The nanobody studied here covers a surface of adenylyl-sulfate kinase from Acaryochloris marina that is built mostly of loops. One loop, next to a helix, offers a phenylalanine ring and backbone groups free to accept hydrogen bonds, while another presents largely nonpolar side chains. All structures and outcomes below are predicted by computation rather than measured.

Target sequence: MIMKSSNVVWHKSTVTRQNRQEQNGHLSTILWFTGLSGAGKSTLAHTVEDALSKMNCRTFVIDGDNIRHGLCADLGFSSEDRVENIRRIGEVAKLFTEAGIIVLSAFISPFRADRDRVRELVPEGDFIEIYCQASLEVCEERDVKGLYKKARSGEIPNFTGISSPYEPPEEPEIIVKTGEDSLEVCAQQVIEFLQERGIVQPTSA

Starting nanobody: QLQLVESGGGLVQAGGSMRLSCAASRNIDDYTMGWHRQAPGKQRELVAKIYDGYTYYADSVKGRFTISRDNTKNTVYLQMNSLKVEDTAVYYCAAKLEGLPGGYWGQGTQVTVSS

This is the structural model for those sequences.
Amino acid sequence: MIMKSSNVVWHKSTVTRQNRQEQNGHLSTILWFTGLSGAGKSTLAHTVEDALSKMNCRTFVIDGDNIRHGLCADLGFSSEDRVENIRRIGEVAKLFTEAGIIVLSAFISPFRADRDRVRELVPEGDFIEIYCQASLEVCEERDVKGLYKKARSGEIPNFTGISSPYEPPEEPEIIVKTGEDSLEVCAQQVIEFLQERGIVQPTSA
Amino acid sequence: QLQLVESGGGLVQAGGSMRLSCAASRNIDDYTMGWHRQAPGKQRELVAKIYDGYTYYADSVKGRFTISRDNTKNTVYLQMNSLKVEDTAVYYCAAKLEGLPGGYWGQGTQVTVSS
Repeated sequence: MIMKSSNVVWHKSTVTRQNRQEQNGHLSTILWFTGLSGAGKSTLAHTVEDALSKMNCRTFVIDGDNIRHGLCADLGFSSEDRVENIRRIGEVAKLFTEAGIIVLSAFISPFRADRDRVRELVPEGDFIEIYCQASLEVCEERDVKGLYKKARSGEIPNFTGISSPYEPPEEPEIIVKTGEDSLEVCAQQVIEFLQERGIVQPTSA
Repeated sequence: QLQLVESGGGLVQAGGSMRLSCAASRNIDDYTMGWHRQAPGKQRELVAKIYDGYTYYADSVKGRFTISRDNTKNTVYLQMNSLKVEDTAVYYCAAKLEGLPGGYWGQGTQVTVSS
């Protein structure tokens, strides 16, 4: 081989996930919030993001509106479209972790199979399932938008927890009692878990 | 219960126009409304949807079909222009509240485009 004989060294280098985590001063992960409608998933996700941002972490909350109008705008209303929606969200979340970002997802995601599909996209430990535990009774009492009332009257079919199943995680990484504890306590519980796992630096004494 | 009833289907010659209507039995302000179609032997496919002023159209119908809604009448429309034989299908009105697994479907209306 004439041109490859002696002083040519071929280097392949890329900015790796580990490089990005070192630059950021924290690890990246997926925080996947699940629970019944009214269990406080979205509010908790944004509260956790705000706290992490104040700790100089790079974060992103995947917003349902941005998904509906962009990433999944072409998806229809079938069960197959629901599965594809979750698959796309999972792939985007995976890319955020490769970019060194702590990504937060607050979709109801009622079926274990859909959540497990996302878990399988990333290495062990990179998917942190956060179960926002609130009883159906508490969620119905909170019913700010009247959705539970509409579901009970039959106005909304296939409503999760009423006429469609919600499948709680069997082994979530974190259970937060959003039905009993304050938002601040629940958010602190998530932050402390991240610190214990070494994802985010401990708070200085 | 939200009920959706389609109307306006029928036979039309290629190049013609047709307007489908979908009357909802209740308020639809918070729903994503859409039209799907199913040709014989094919899977049901999304044609168009509308939510909060945003619209989406399948590539096969862009520029020819227009979805619109009149929330005061609880009605969704699909204006279909420059119809092709390939547009022959049963057209279904559908409604979904985003973030929830449940949704509503109409019975469908046949559209047949002859050459």

Numbering is sequential along each chain and follows no antibody scheme. At the start, the binder surrounds target Phe77 with framework residues and its three variable loops, the CDRs. Each variant mutates the incumbent, the best binder so far, and is compared with it. Mutations carry forward only when the variant ranks higher.

## Variant 1

Lys49→His and Tyr51→Trp alter CDR2. Lys49 hydrogen-bonds to the backbone of target Cys72, Ala73 and Leu75 and lies against Phe77, while Tyr51 touches target His69.

The variant ranks far lower. No reliable binding arrangement emerges, so there are no new contacts to inspect. Histidine may be too short to reach the target backbone, or tryptophan too bulky for its site.

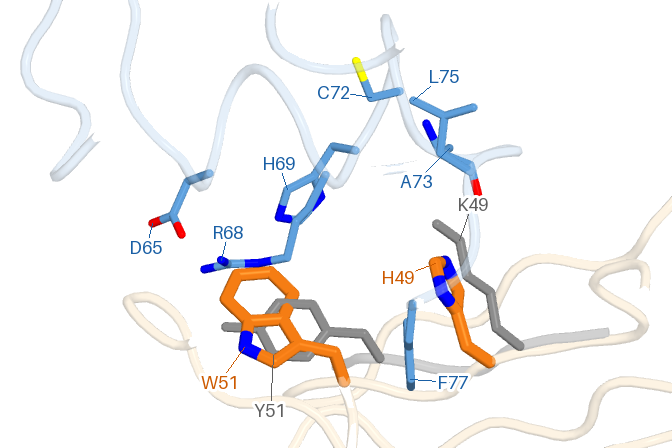
Lys49→His and Tyr51→Trp near target His69, Cys72, Ala73, Leu75 and Phe77, with old side chains gray, new ones orange and target residues blue. These views use one predicted model apiece and draw its polar contacts as dashes; a bond that most other predictions lack is treated as absent in the text.

## Variant 2

Lys96→Leu replaces a CDR3 residue that rests against target Phe77.

This variant ranks higher and becomes the incumbent. Leucine keeps the contact, and binder Gly99 gains backbone hydrogen bonds with target Thr160. An uncharged side chain probably suits the aromatic ring, and would avoid repulsion from nearby target Arg82.

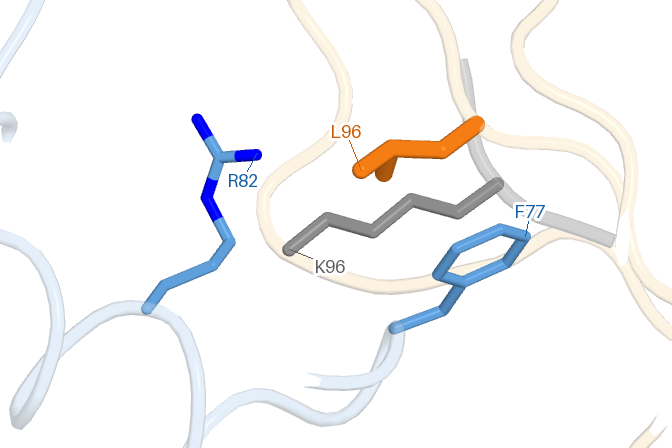
Lys96→Leu beside target Phe77 and Arg82.

## Variant 3

Lys49→Tyr accompanies Pro101→Asp. The lysine bonds to the target's loop backbone; the proline touches target Asn158 and Ser164, and its backbone bonds to Arg82.

The ranking hardly moves. Tyr49 hydrogen-bonds to target Arg68 and Ala73, and Asp101 forms a salt bridge with target Arg82. Losses elsewhere, including the hydrogen bond from binder His36 to target Phe77, may offset these gains.

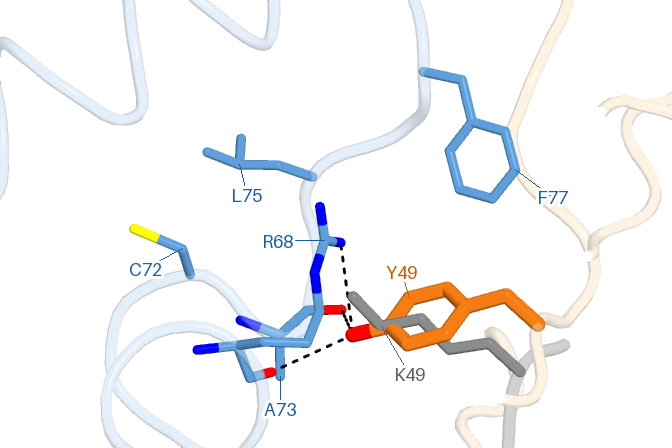
Lys49→Tyr among target Arg68, Cys72, Ala73, Leu75 and Phe77.

## Variant 4

Asp29→Glu lengthens a CDR1 side chain that has no persistent contact with the target.

The variant ranks level with the incumbent. Glutamate finds no partner either, which probably explains the indifference.

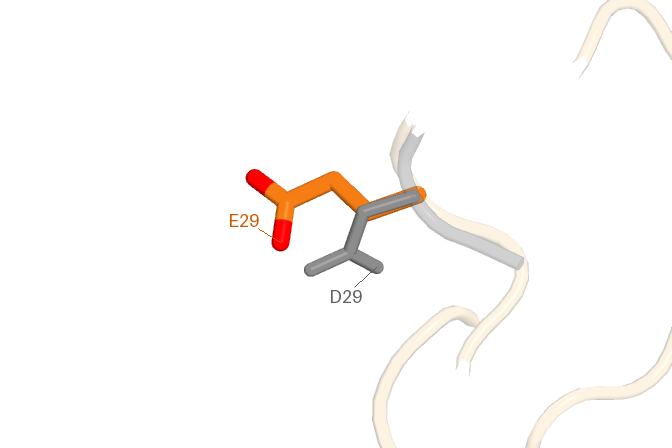
Asp29→Glu, with the old binder overlaid on the new pose and no target residue near enough to draw.

## Variant 5

Leu96→Lys restores the original residue beside target Phe77, and Gly102→Ser adds a side chain where glycine only grazes that phenylalanine.

The pair ranks about the same, so Leu96 stays. Lys96 still meets the ring, and Ser102 reaches target Ser78 and Ser79. Since leucine alone outranks lysine, the serine may be compensating for the reversal.

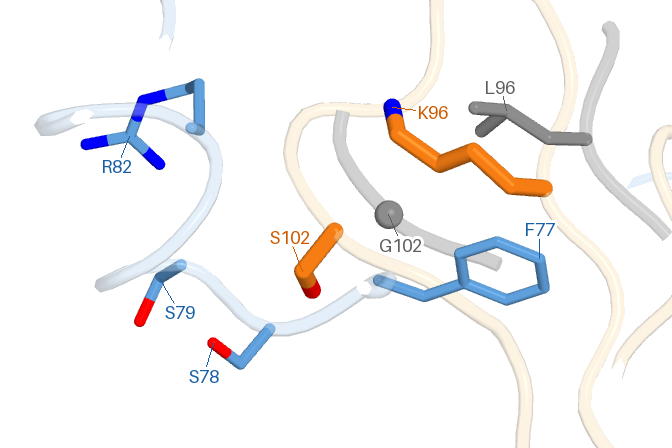
Leu96→Lys and Gly102→Ser near target Phe77, Ser78, Ser79 and Arg82.

## Variant 6

Thr32→Trp and Ala95→Phe introduce aromatic rings. Thr32 lies against target Phe77, which Ala95 only brushes.

The rank is essentially unchanged. Trp32 spreads across target Arg68, His69 and Phe77, while Phe95 remains peripheral. Binder Tyr51 loses its contact with target Arg68, so the tryptophan may merely take over a neighbor's work.

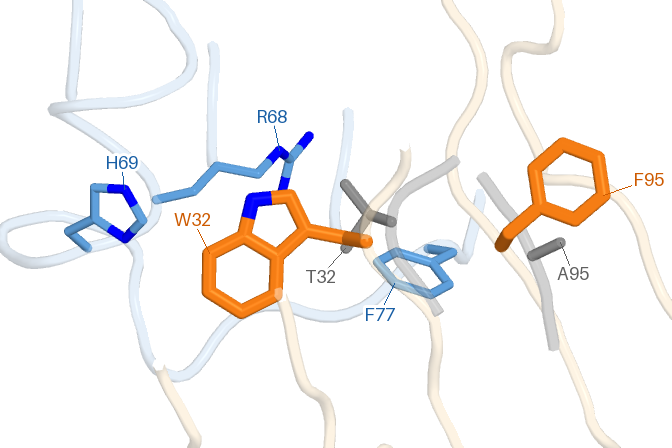
Thr32→Trp and Ala95→Phe with target Arg68, His69 and Phe77.

## Variant 7

Ala94→Val enlarges a residue touching target Phe77, and Tyr104→His changes the ring resting on target Pro157.

This design ranks far lower, and the binder cannot be placed with confidence. Branched valine might crowd the phenylalanine, or the smaller, more polar histidine might cover the proline poorly. Either mutation could be responsible.

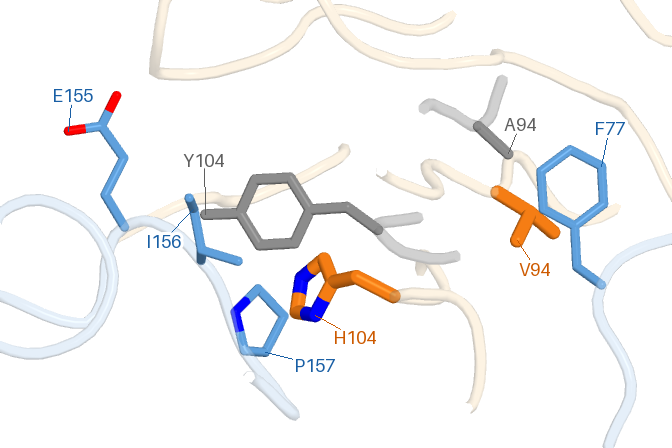
Ala94→Val and Tyr104→His near target Phe77, Glu155, Ile156 and Pro157.

## Variant 8

Tyr54→Arg is paired with Gly99→Glu. Tyr54 touches target His69, and Gly99 holds target Thr160 through backbone hydrogen bonds.

The variant ranks far higher, and both mutations enter the incumbent. Arg54 keeps the histidine contact. Glu99 retains the backbone bonds, fits against target Ile108 and Phe159, hydrogen-bonds to Ser37 and forms a salt bridge with Lys145. Filling space that glycine leaves empty is the likely benefit, although this pair cannot separate the two mutations.

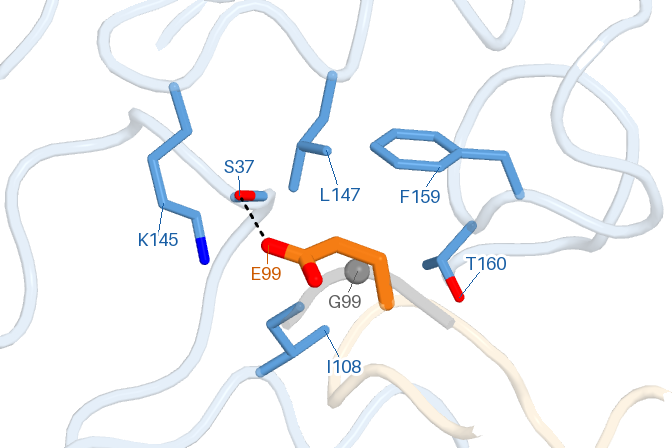
Gly99→Glu among target Ser37, Ile108, Lys145, Phe159 and Thr160.

## Variant 9

Arg26→Lys changes a salt-bridge partner of target Glu155, while Ala95→Tyr enlarges a residue at the fringe of target Phe77.

No clear change in rank follows. Lys26 touches the glutamate without the salt bridge, and Tyr95 only skims target Phe77 and residues 155 to 157. As with phenylalanine, a ring at position 95 seems to find little to hold.

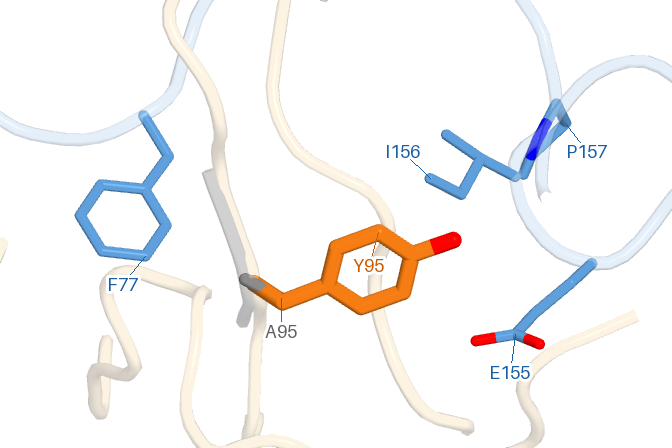
Ala95→Tyr near target Phe77, Glu155, Ile156 and Pro157.

## Variant 10

Glu99→Gly removes the side chain reaching target Ser37, Ile108, Lys145 and Phe159. Leu100→Met changes a residue whose backbone bonds to target Arg82.

Together they rank lower. Gly99 keeps only its backbone bonds to target Thr160, and Met100 meets target Ile156 and Pro157. That new packing apparently cannot make up for the vacancy at position 99.

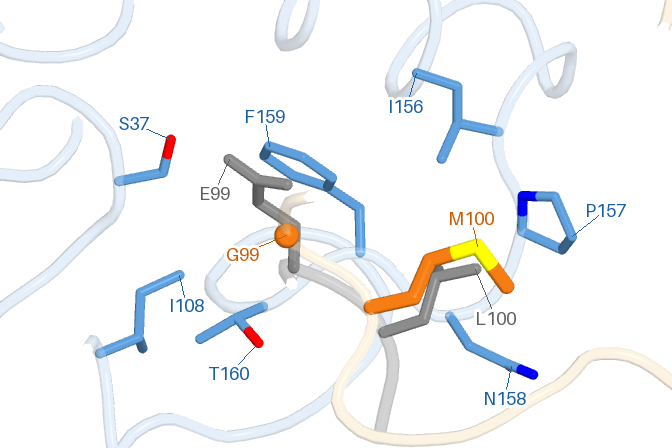
Glu99→Gly and Leu100→Met with target Ser37, Ile108, Ile156, Pro157, Phe159 and Thr160.

## Variant 11

Leu97→Val shortens a residue lying against target Leu147 and Ile156. Glu99→Thr replaces the glutamate bonded to target Ser37, Lys145 and Thr160.

The result ranks far lower than the incumbent. Val97 makes no lasting contact, and Thr99 touches target Leu147 and Phe159 but loses even the backbone bonds. Both new side chains branch close to the backbone and may distort the loop, though their separate effects are unknown.

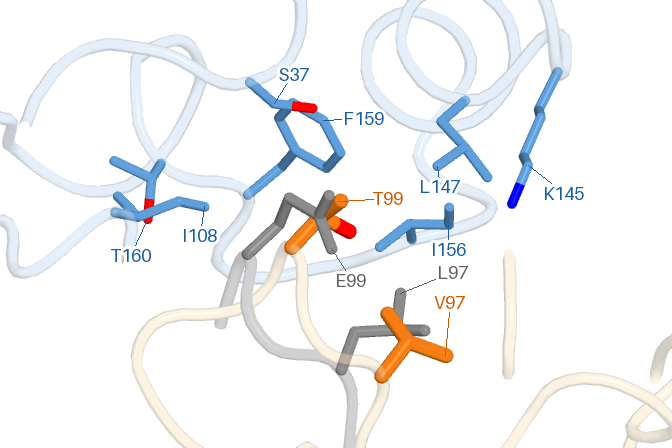
Leu97→Val and Glu99→Thr near target Ser37, Lys145, Leu147, Ile156, Phe159 and Thr160.

## Variant 12

Tyr31→Phe removes the hydroxyl from a CDR1 ring in glancing contact with target Ile156.

The ranking holds steady. Phe31 settles more fully against the isoleucine, but this small nonpolar contact seems to add little.

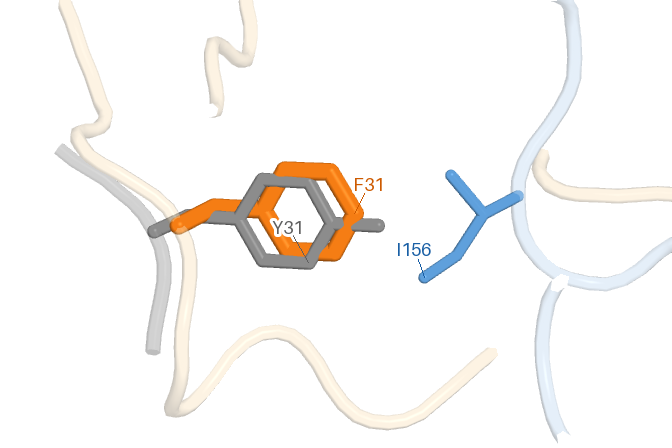
Tyr31→Phe beside target Ile156.

## Variant 13

Arg54→Ser shortens the residue on target His69. Gly102→Glu adds a side chain where glycine lightly brushes target Phe77, Ser78, Ser79 and Arg82.

This variant ranks alongside the incumbent. Ser54 hydrogen-bonds to the histidine, and Glu102 lies against both target serines. Target Lys145 trades its salt bridge with binder Glu99 for one with Asp30, suggesting that contacts are redistributed without net gain.

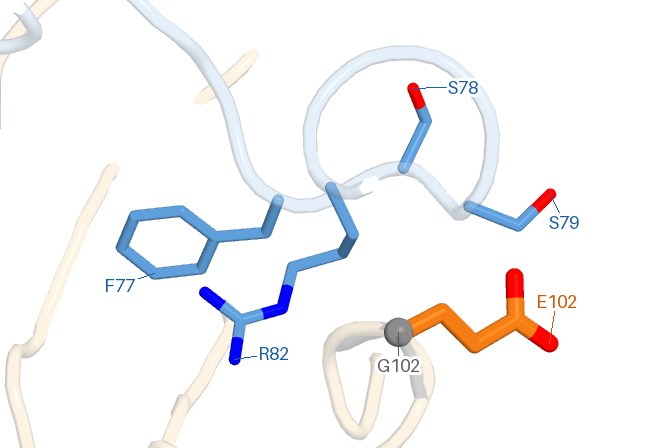
Gly102→Glu near target Phe77, Ser78, Ser79 and Arg82.

## Variant 14

Leu100→Met now appears alone, at the residue whose backbone bonds to target Arg82.

It ranks neither higher nor lower. Met100 gives up that bond and touches target Ile156, perhaps an even exchange. Because methionine is neutral by itself, the drop in variant 10 points to Glu99→Gly.

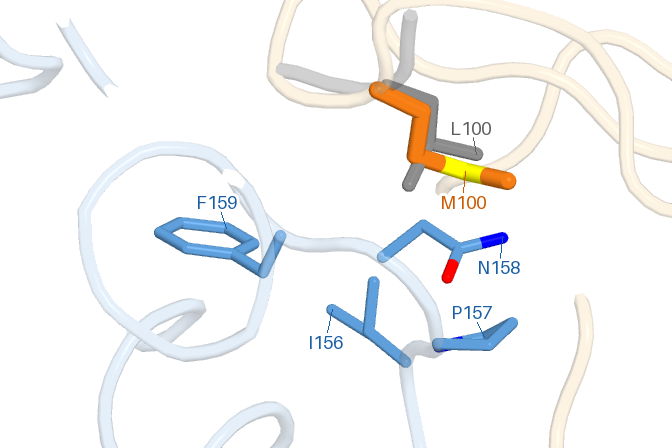
Leu100→Met beside target Ile156, Pro157, Asn158 and Phe159.

## Variant 15

Leu100→Met is combined with Gly102→Glu. In the incumbent, Leu100 has its backbone bond to target Arg82, and Gly102 scarcely reaches the stretch around target Ser78.

The combination ranks higher and becomes the incumbent. Met100 meets target Ile156, Glu102 meets target Ser78 and Ser79, and the backbone of binder Pro101 bonds to target Arg82. Neither mutation raises the rank in its earlier settings, so they may cooperate by bracing CDR3 against both sides of the site.

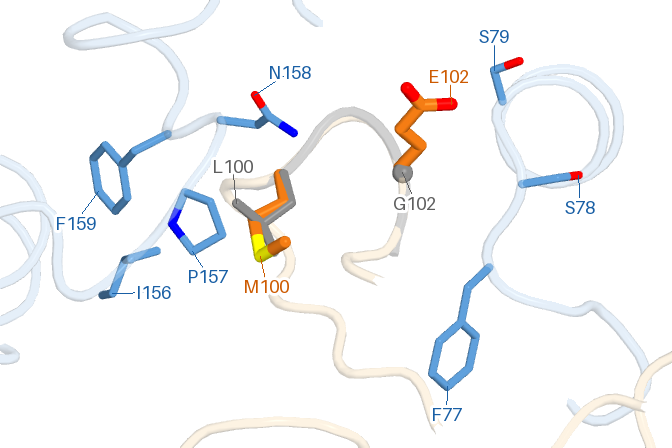
Leu100→Met and Gly102→Glu with target Phe77 to Ser79 and Ile156 to Phe159.

## Variant 16

Thr32→Met and Arg54→Ser replace residues touching target Phe77 and His69, respectively.

The rank stays much the same. Met32 keeps the phenylalanine contact and extends to target Arg68, while Ser54 nearly loses the histidine. The gains and losses plausibly cancel.

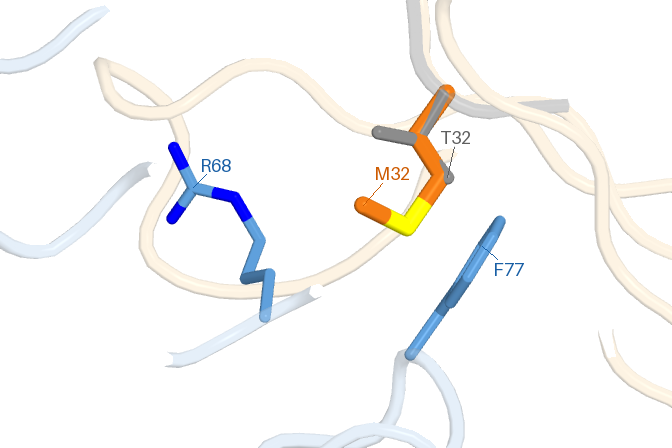
Thr32→Met beside target Arg68 and Phe77.

## Variant 17

Glu99→Ala and Glu102→Ser remove two negative charges. The Glu99 side chain engages target Ser37, Ile108, Lys145 and Phe159, and Glu102 lies on target Ser78 and Ser79.

The variant ranks about level, and the incumbent stands. Ala99 keeps target Phe159 and the backbone bonds to Thr160, while Ser102 still touches both serines. The salt bridge thus appears dispensable here: modest packing with intact backbone bonds may be what position 99 chiefly supplies.

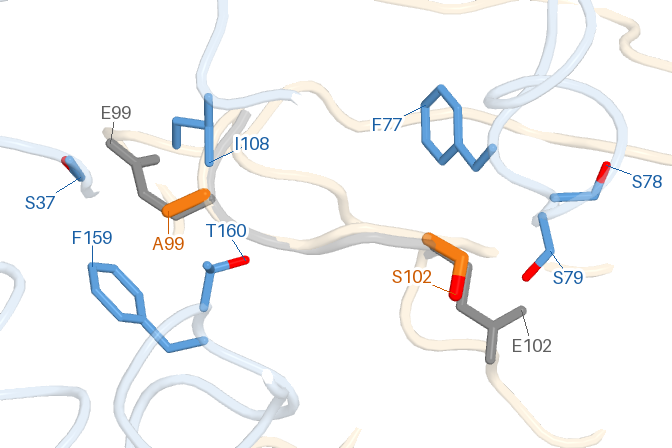
Glu99→Ala and Glu102→Ser near target Ser37, Ser78, Ser79, Ile108, Phe159 and Thr160.

## What the target favors

The best design is variant 15, which carries Tyr54→Arg, Lys96→Leu, Gly99→Glu, Leu100→Met and Gly102→Glu. It ranks far higher than the starting nanobody, and its interface is predicted with confidence.

Final nanobody: QLQLVESGGGLVQAGGSMRLSCAASRNIDDYTMGWHRQAPGKQRELVAKIYDGRTYYADSVKGRFTISRDNTKNTVYLQMNSLKVEDTAVYYCAALLEEMPEGYWGQGTQVTVSS

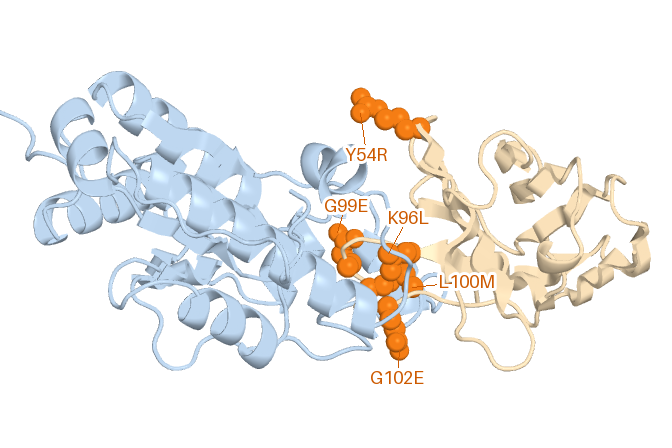
The final complex, with the target pale blue, the binder pale orange and side chains that differ from the start as orange spheres.

The predictions favor a binder that encloses target Phe77, here with Thr32, His36, Lys49, Ala94, Trp105 and a nonpolar Leu96. Binder position 49 appears to need a long hydrogen-bond donor, such as lysine or tyrosine, that reaches the target backbone.

In CDR3, they favor Leu97 against target Ile156, and a side chain at position 99 that touches target Phe159 while preserving the backbone bonds to Thr160. Glutamate serves, and so does alanine in the one setting tried. Met100 helps when paired with a polar residue at 102 that reaches target Ser78 and Ser79.

Extra bulk at binder positions 29, 32 and 95 brings no evident benefit. The changes to avoid are glycine at 99 and three pairs whose members remain untested alone: His49 with Trp51, Val94 with His104, and Val97 with Thr99.